# Side-chain substitutions in a minibinder directed at an integrase

The target was an integrase from Hyphomicrobiales.

Target sequence: MKQASVPTEAEFKRLAAVVSQGRYGPRNRMALMLSYLAGLRVGEIASLRWSDLLDGEGKVREQLRLTAAVTKGGHARVVFLNARLRREIEQYRSSLPSSPPREQPVLVTQKRAAFSANTLCQLMGGWYDQAGLEGGSSHSGRRWFITRLAHAGISPKAIMMLAGHRHLSTTQRYIDVNDEMMRLAVEIL

Starting binder sequence: MAEIFASMTPEEFRQFLRQFDDNDEDLLALLREFRRNDFEAFLAFFDALDRLDEDDDRRRRRRQ

This is the structural model for those sequences.
């Protein structure tokens, strides 16, 4: 299996510009930003509901709580949302004609239904073709997320937790990184 | 090492990880070495973790 490429900062900016234009630009940009700035897997992005992103008062959360239903593995995980990503979420919500119901998928197809992971994966792959970026795929955002944190010196253990890996980090006693450290780590993006 | 991780099946990678059971520090030291001296292996390791997680999810679905 070929590994997904890691876009440069300039390539990411080009991809974001391409994705934001055209039909469904705001939705597509939202999917891209969730991948790159939060490191979410394509299946996680496809499964998001507005209640995952918005608190009971309608404010964008500082952390995303992925429930057991979303992960299918029965293990909730927490994702930290940096200020840049929270602004992107608010801009996307503001682009919608009305406030979305809490149970509505964050990303909807032309038929106003949730994406399957496979359908979203294919959509994202097409953006790389459109932007002329060879080797890109729906995994490129996770690799970019991991790469940027690693280059900033974030410990591999914190990176594993931030990327939601269940192996080697499923028990509390193996975690030596607190929530505040993880919250601050993602702000470098 | 990147080609080795990239070629591992989920079962082979699971077996690789077992050598670090109850010893996260050895695995973390290895990953710090990859980050420093073989960044492609560092990324390939995380790709292999994703594939393992996907395989575990698929196996759970079958048991249902």

Binding was never measured; all structures and effects described here are computed predictions.

Mutant 1. The starting binder, the first parent sequence, received R35->K in helix 3 and D50->Q in helix 4. R35 had touched target A150 and hydrogen-bonded to the I154 backbone, while D50 had formed salt bridges with target R41 and R142. Predicted affinity stood below that of the parent sequence. K35 preserved the arginine's contacts, but Q50 offered only hydrogen bonds to target H139 and R142. Losing the charge pairing was the likelier cause, though neither substitution was tested alone.

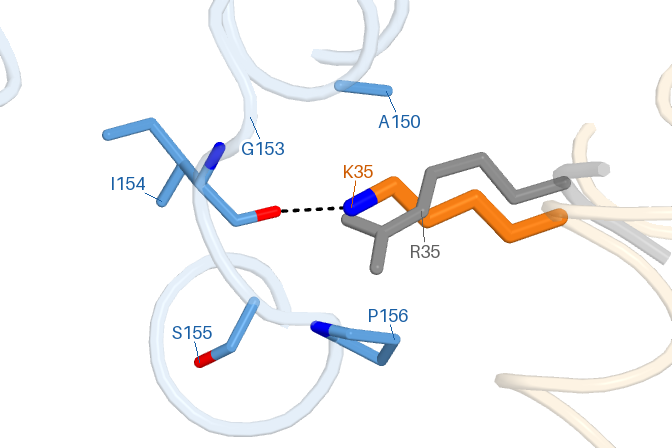
R35->K near target A150, I154 and P156, with the old side chain gray, the new one orange and target residues blue. These views use one predicted model apiece and draw its polar contacts as dashes; the text counts only contacts that most of the models share.

Mutant 2. A44->Y and R61->N altered helix 4, where A44 had grazed target Q3 and R143, and R61 had rested against target K72. Carrying both, the binder was essentially unchanged in modelled binding, and neither was kept. Y44 reached target A4, while N61 largely withdrew from K72. Small gains and losses may have cancelled.

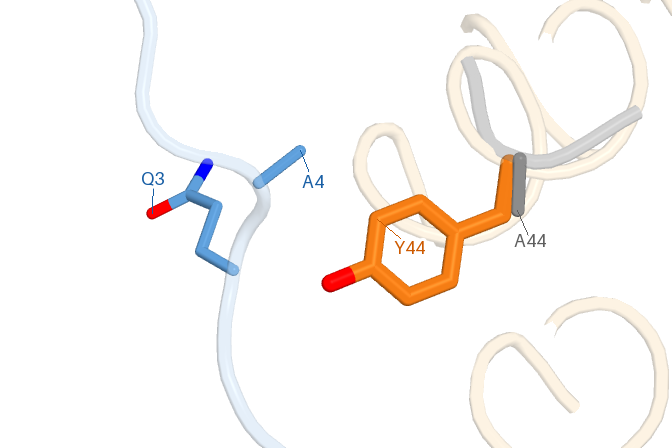
A44->Y beside target Q3 and A4.

Mutant 3. F39->M and L43->F changed neighboring turns of helix 4. F39 had lain against target T147, A150 and H151, and L43 against R143 and I146. Computationally, this binder bound far less favorably than the parent sequence. No reliable complex emerged, so contacts could not show which substitution was responsible.

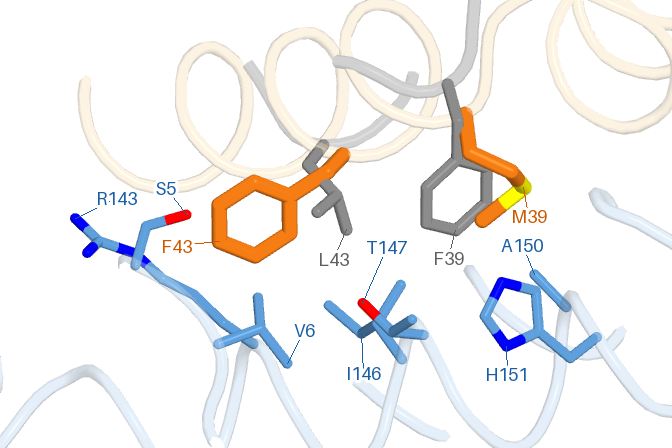
F39->M and L43->F with target R143, I146, T147, A150 and H151.

Mutant 4. L49->D and R51->I also fell in helix 4. L49 had packed against target M160 and H165, whereas R51 had no lasting partner. Following these substitutions, the target was predicted to be bound much worse than by the parent sequence. The binder's placement became uncertain. A carboxylate at a nonpolar contact could have been costly to desolvate, although I51 may have contributed.

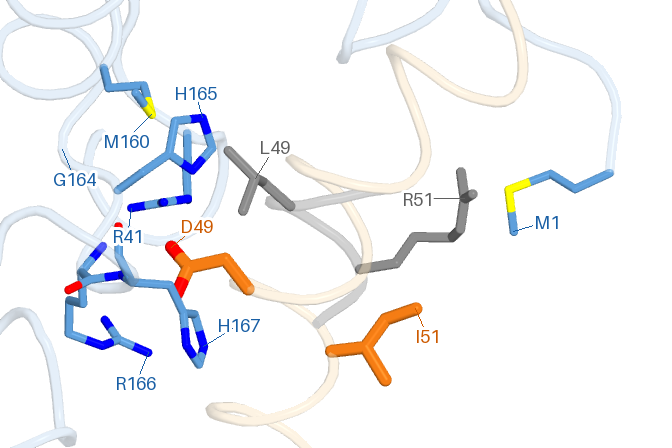
L49->D and R51->I, overlaid on the parent's pose, near target M160 and H165.

Mutant 5. Helix 3 received L31->F and R35->I. L31 had touched target P156, and R35 had engaged A150 and the I154 backbone. Computed affinity fell below that of the parent sequence. F31 extended to target M160, but I35 met only P156, and binder F42 left target A150. Isoleucine's side chain cannot hydrogen-bond, so the added packing perhaps failed to repay the lost polar anchor.

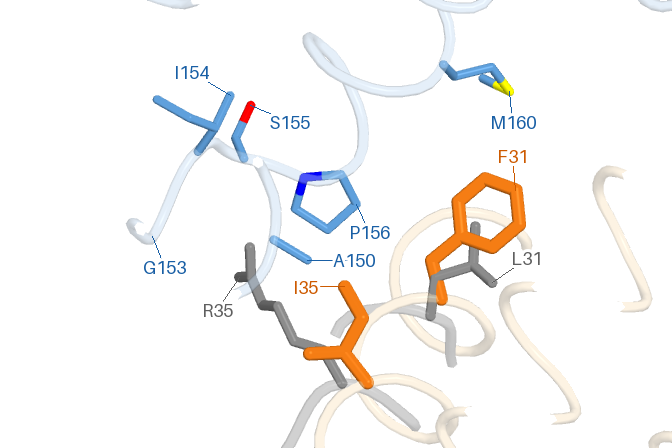
L31->F and R35->I with target A150, I154, P156 and M160.

Mutant 6. F39->W enlarged the helix 4 ring that lay against target T147, A150 and H151. Carrying it, the binder was impaired in predicted binding relative to the parent sequence. W39 kept the same partners, but binder L27, E40 and F42 lost contact with target L168, R143 and P156, respectively. The bulkier indole may have shifted the binder's seating.

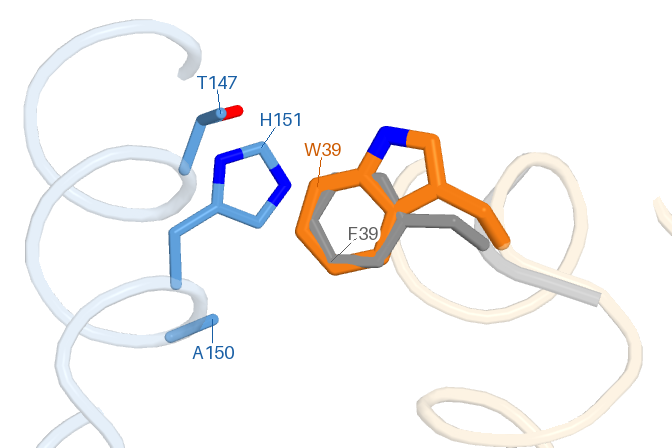
F39->W against target T147, A150 and H151.

Mutant 7. L49->I and D57->R were made in helix 4. L49 had contacted target M160 and H165, while D57 had only brushed T71 and G73. Computationally, the mutant bound unfavorably compared with the parent sequence. I49 retained H165 but lost M160, and R57 lay against target K72 and G73. A poorer fit of the β-branched isoleucine, or a positive charge beside the lysine, could have been responsible.

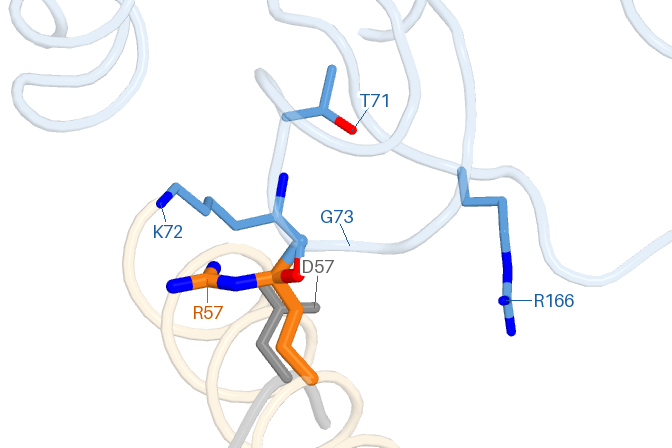
D57->R beside target T71, K72 and G73.

Mutant 8. L27->Q replaced the helix 3 leucine that packed against target L168. Following this substitution, the target was expected to be bound far worse than by the parent sequence. No dependable binding arrangement was found. Since the change stood alone, it suggested that position 27 needed a nonpolar side chain, whether to cover L168 or to support the binder's own fold.

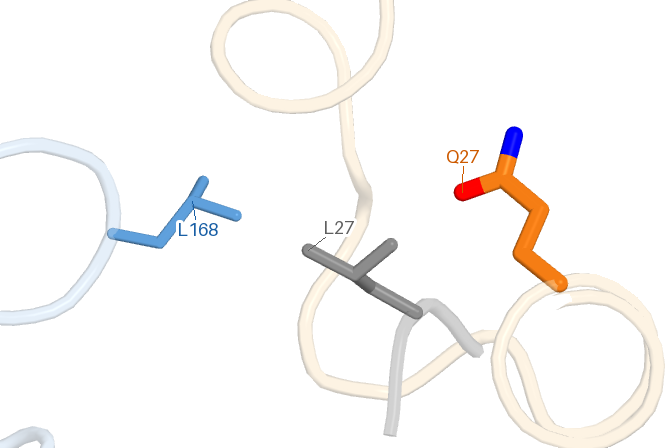
L27->Q, overlaid on the parent's pose, beside target L168.

Mutant 9. D22->S altered a loop residue with no persistent target contact, and F42->L a helix 4 residue that touched target A150 and P156. Predicted affinity was lower than that of the parent sequence. S22 remained unengaged, and L42 scarcely reached A150. Binder E40 and L43 also parted from target R143. The smaller leucine probably underfilled the ring's space, though the loop change could not be excluded.

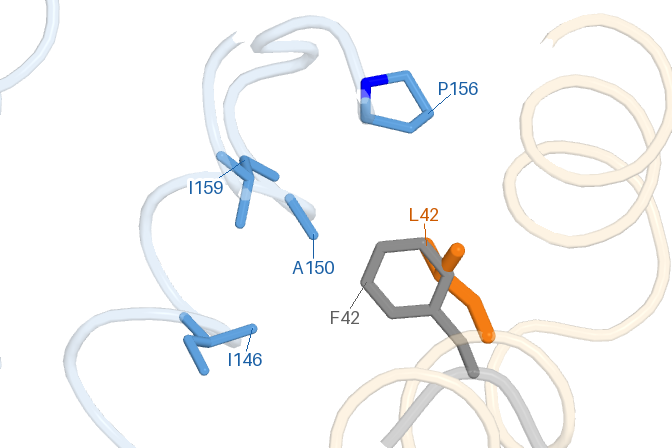
F42->L with target I146, A150, P156 and I159.

Mutant 10. L28->V and R35->Y were introduced in helix 3. L28 had packed against target P156 and K157, and R35 had engaged A150 and the I154 backbone. With both, the binder was about unchanged in modelled binding, and the parent sequence was retained. V28 lost K157, while Y35 touched target A150 and hydrogen-bonded to H151. That bond and a new salt bridge from binder D24 to target K157 may have offset the losses.

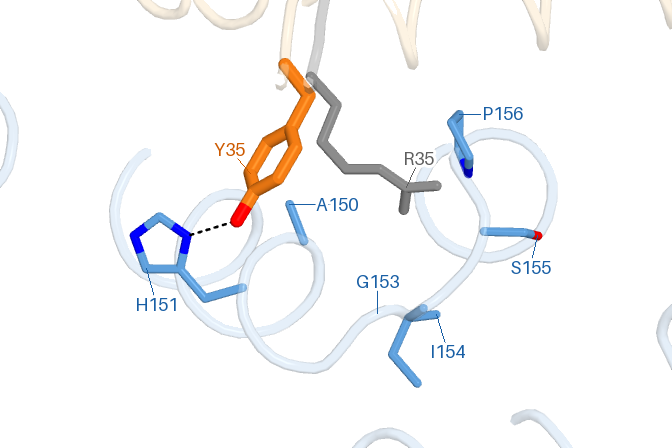
R35->Y near target A150, H151 and I154.

Mutant 11. L28->F in helix 3 accompanied D53->E in helix 4. L28 had touched target P156 and K157; D53 had paired with target R41 and hydrogen-bonded to H165 and H167. Computationally, this binder bound more favorably than the parent sequence, and it became the new parent. F28 added target M160 to its partners, while E53 kept R41 and H165 but released H167. Broader nonpolar coverage with the salt bridge intact plausibly explained the pair's gain.

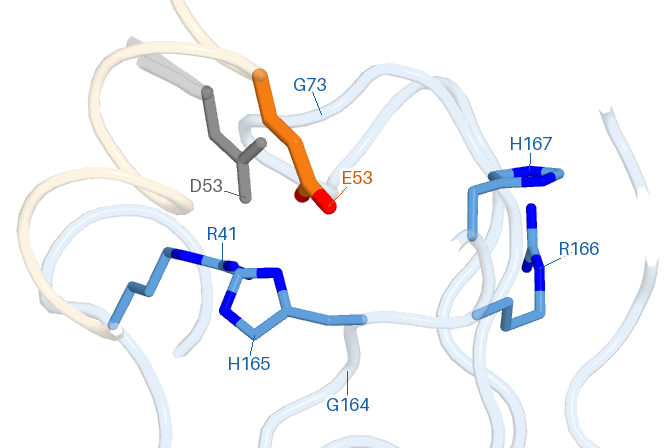
D53->E with target R41, H165 and H167.

Mutant 12. R14->K changed a helix 2 residue that only skimmed target T170. Following it, the target was predicted to be bound about as well as by the parent sequence, and the substitution was not retained. K14 settled against T170, but this peripheral site apparently made little distinction between the basic side chains.

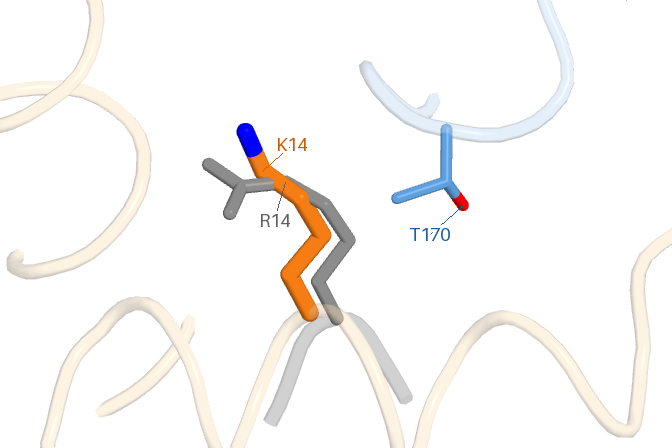
R14->K beside target T170.

Mutant 13. R35->Q in helix 3 was combined with D57->L in helix 4. In the current parent, R35 had touched target A150 and P156 and bonded to the I154 backbone; D57 had grazed target K72 and G74. Computed affinity rose above that of the parent sequence, and both substitutions were carried forward. Q35 hydrogen-bonded to the backbone at both A150 and I154, and L57 packed against target G73. Binder F42 also reached target I159. A neutral amide may have suited the exposed backbone, although the substitutions' contributions were not separated.

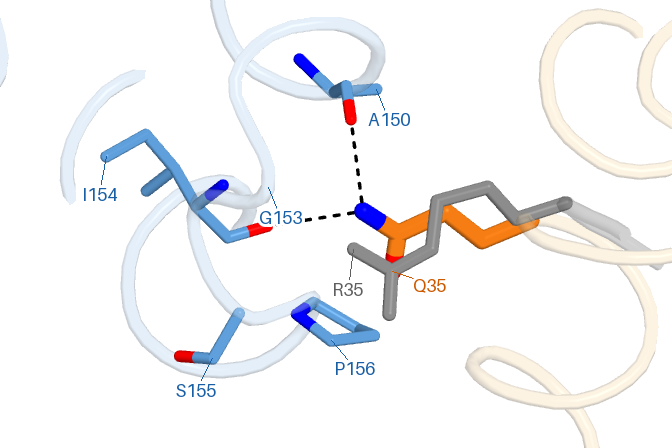
R35->Q with target A150, I154 and P156.

Mutant 14. F28->E and L31->Y were made in helix 3. F28 had covered target P156, K157, M160 and I175, and L31 had touched P156. Carrying these, the binder was severely impaired in predicted binding relative to the parent sequence. The complex could not be modelled with confidence. Glutamate probably suited this largely nonpolar patch poorly, despite the nearby lysine, and Y31 may have added crowding.

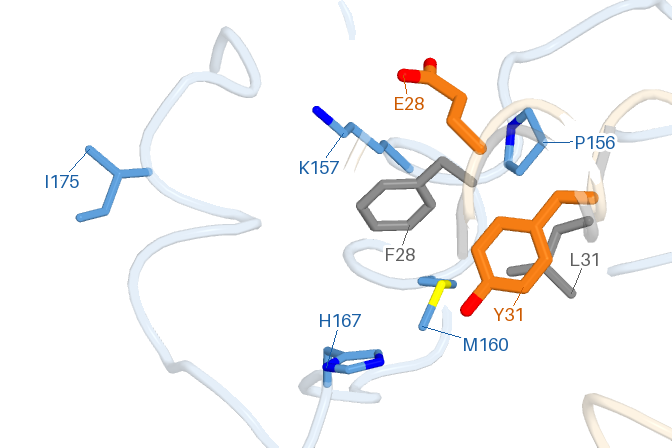
F28->E and L31->Y near target P156, K157, M160 and I175.

Mutant 15. D24->P replaced a helix 3 residue that had formed a salt bridge with target R173. Computationally, the mutant bound comparably to the parent sequence, which stayed in place. P24 still touched R173, and binder E25 gained a salt bridge with target K157. One ion pair may have compensated for the other, and proline is often tolerated near the start of a helix.

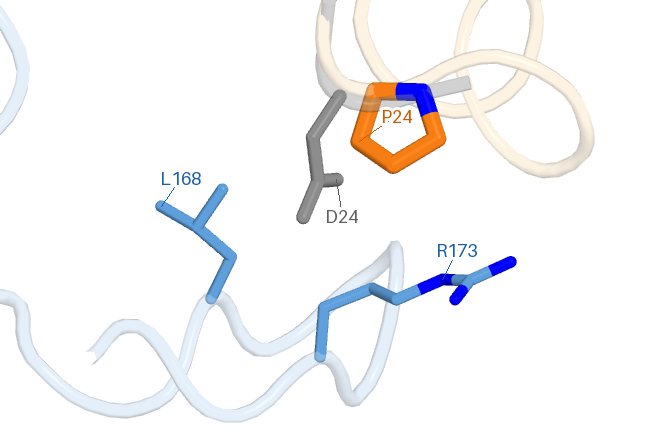
D24->P with target L168 and R173.

Mutant 16. F39->M was now made alone, replacing the helix 4 ring against target T147, A150 and H151. Following it, the target was predicted to be bound better than by the parent sequence, and the mutant became the parent. M39 kept T147 and A150 but released H151, while binder E25 and E40 paired with target K157 and R143, respectively. Given the tryptophan result, a slimmer, flexible side chain seemed to seat better here. The loss in mutant 3 may therefore have reflected L43->F or the earlier background.

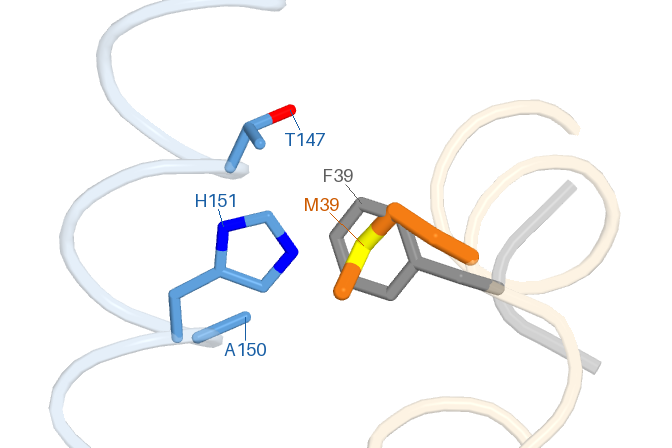
F39->M against target T147, A150 and H151.

Mutant 17. E25->D in helix 3 accompanied L43->F in helix 4. E25 had paired with target K157, and L43 had packed against R143 and I146. Predicted affinity stood below that of the parent sequence, and both were discarded. The shorter D25 lost its salt bridge, while F43 gained no new partners. Either could have been costly, though mutant 3 also cast suspicion on phenylalanine at 43.

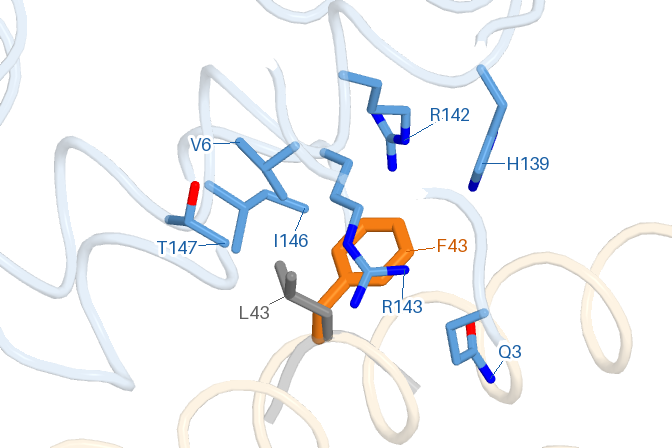
L43->F with target R143, I146 and T147.

The best design was mutant 16, carrying L28->F, R35->Q, F39->M, D53->E and D57->L. It was predicted to bind far better than the starting binder, through a confidently modelled interface.

Final binder sequence: MAEIFASMTPEEFRQFLRQFDDNDEDLFALLREFQRNDMEAFLAFFDALDRLEEDDLRRRRRRQ

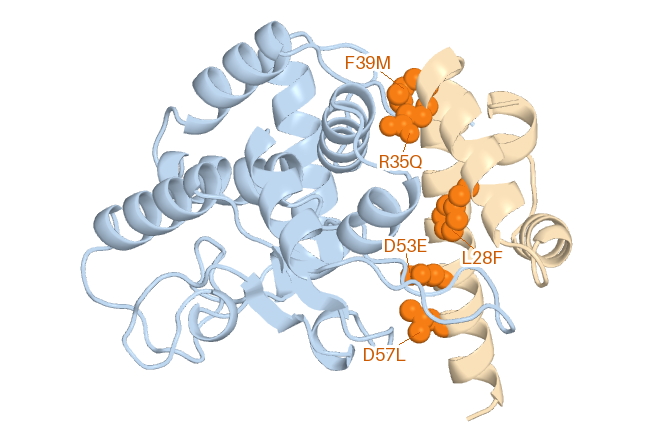
The final complex, with the target pale blue, the binder pale orange and substituted side chains as orange spheres.

The predictions favored nonpolar coverage of target I146, A150, P156, I159, M160 and L168. Binder helix 3 supplied L27, F28 and L31, and helix 4 supplied F42, L43 and F46, with a flexible methionine at 39 and a leucine at 49 against target H165. Around this core, they favored acids at binder 47, 50 and 53 facing target R41, R142 and R143, and a hydrogen-bonding side chain at 35, with glutamine alongside L57 faring best. Binder positions 14 and 24 tolerated the changes tried.

The clearest things to avoid, according to the predictions, were glutamine at binder 27 and tryptophan at 39. Evidence from paired substitutions also argued against acids at 28 or 49, a smaller residue at 42, phenylalanine at 43 and removal of the charge at 50.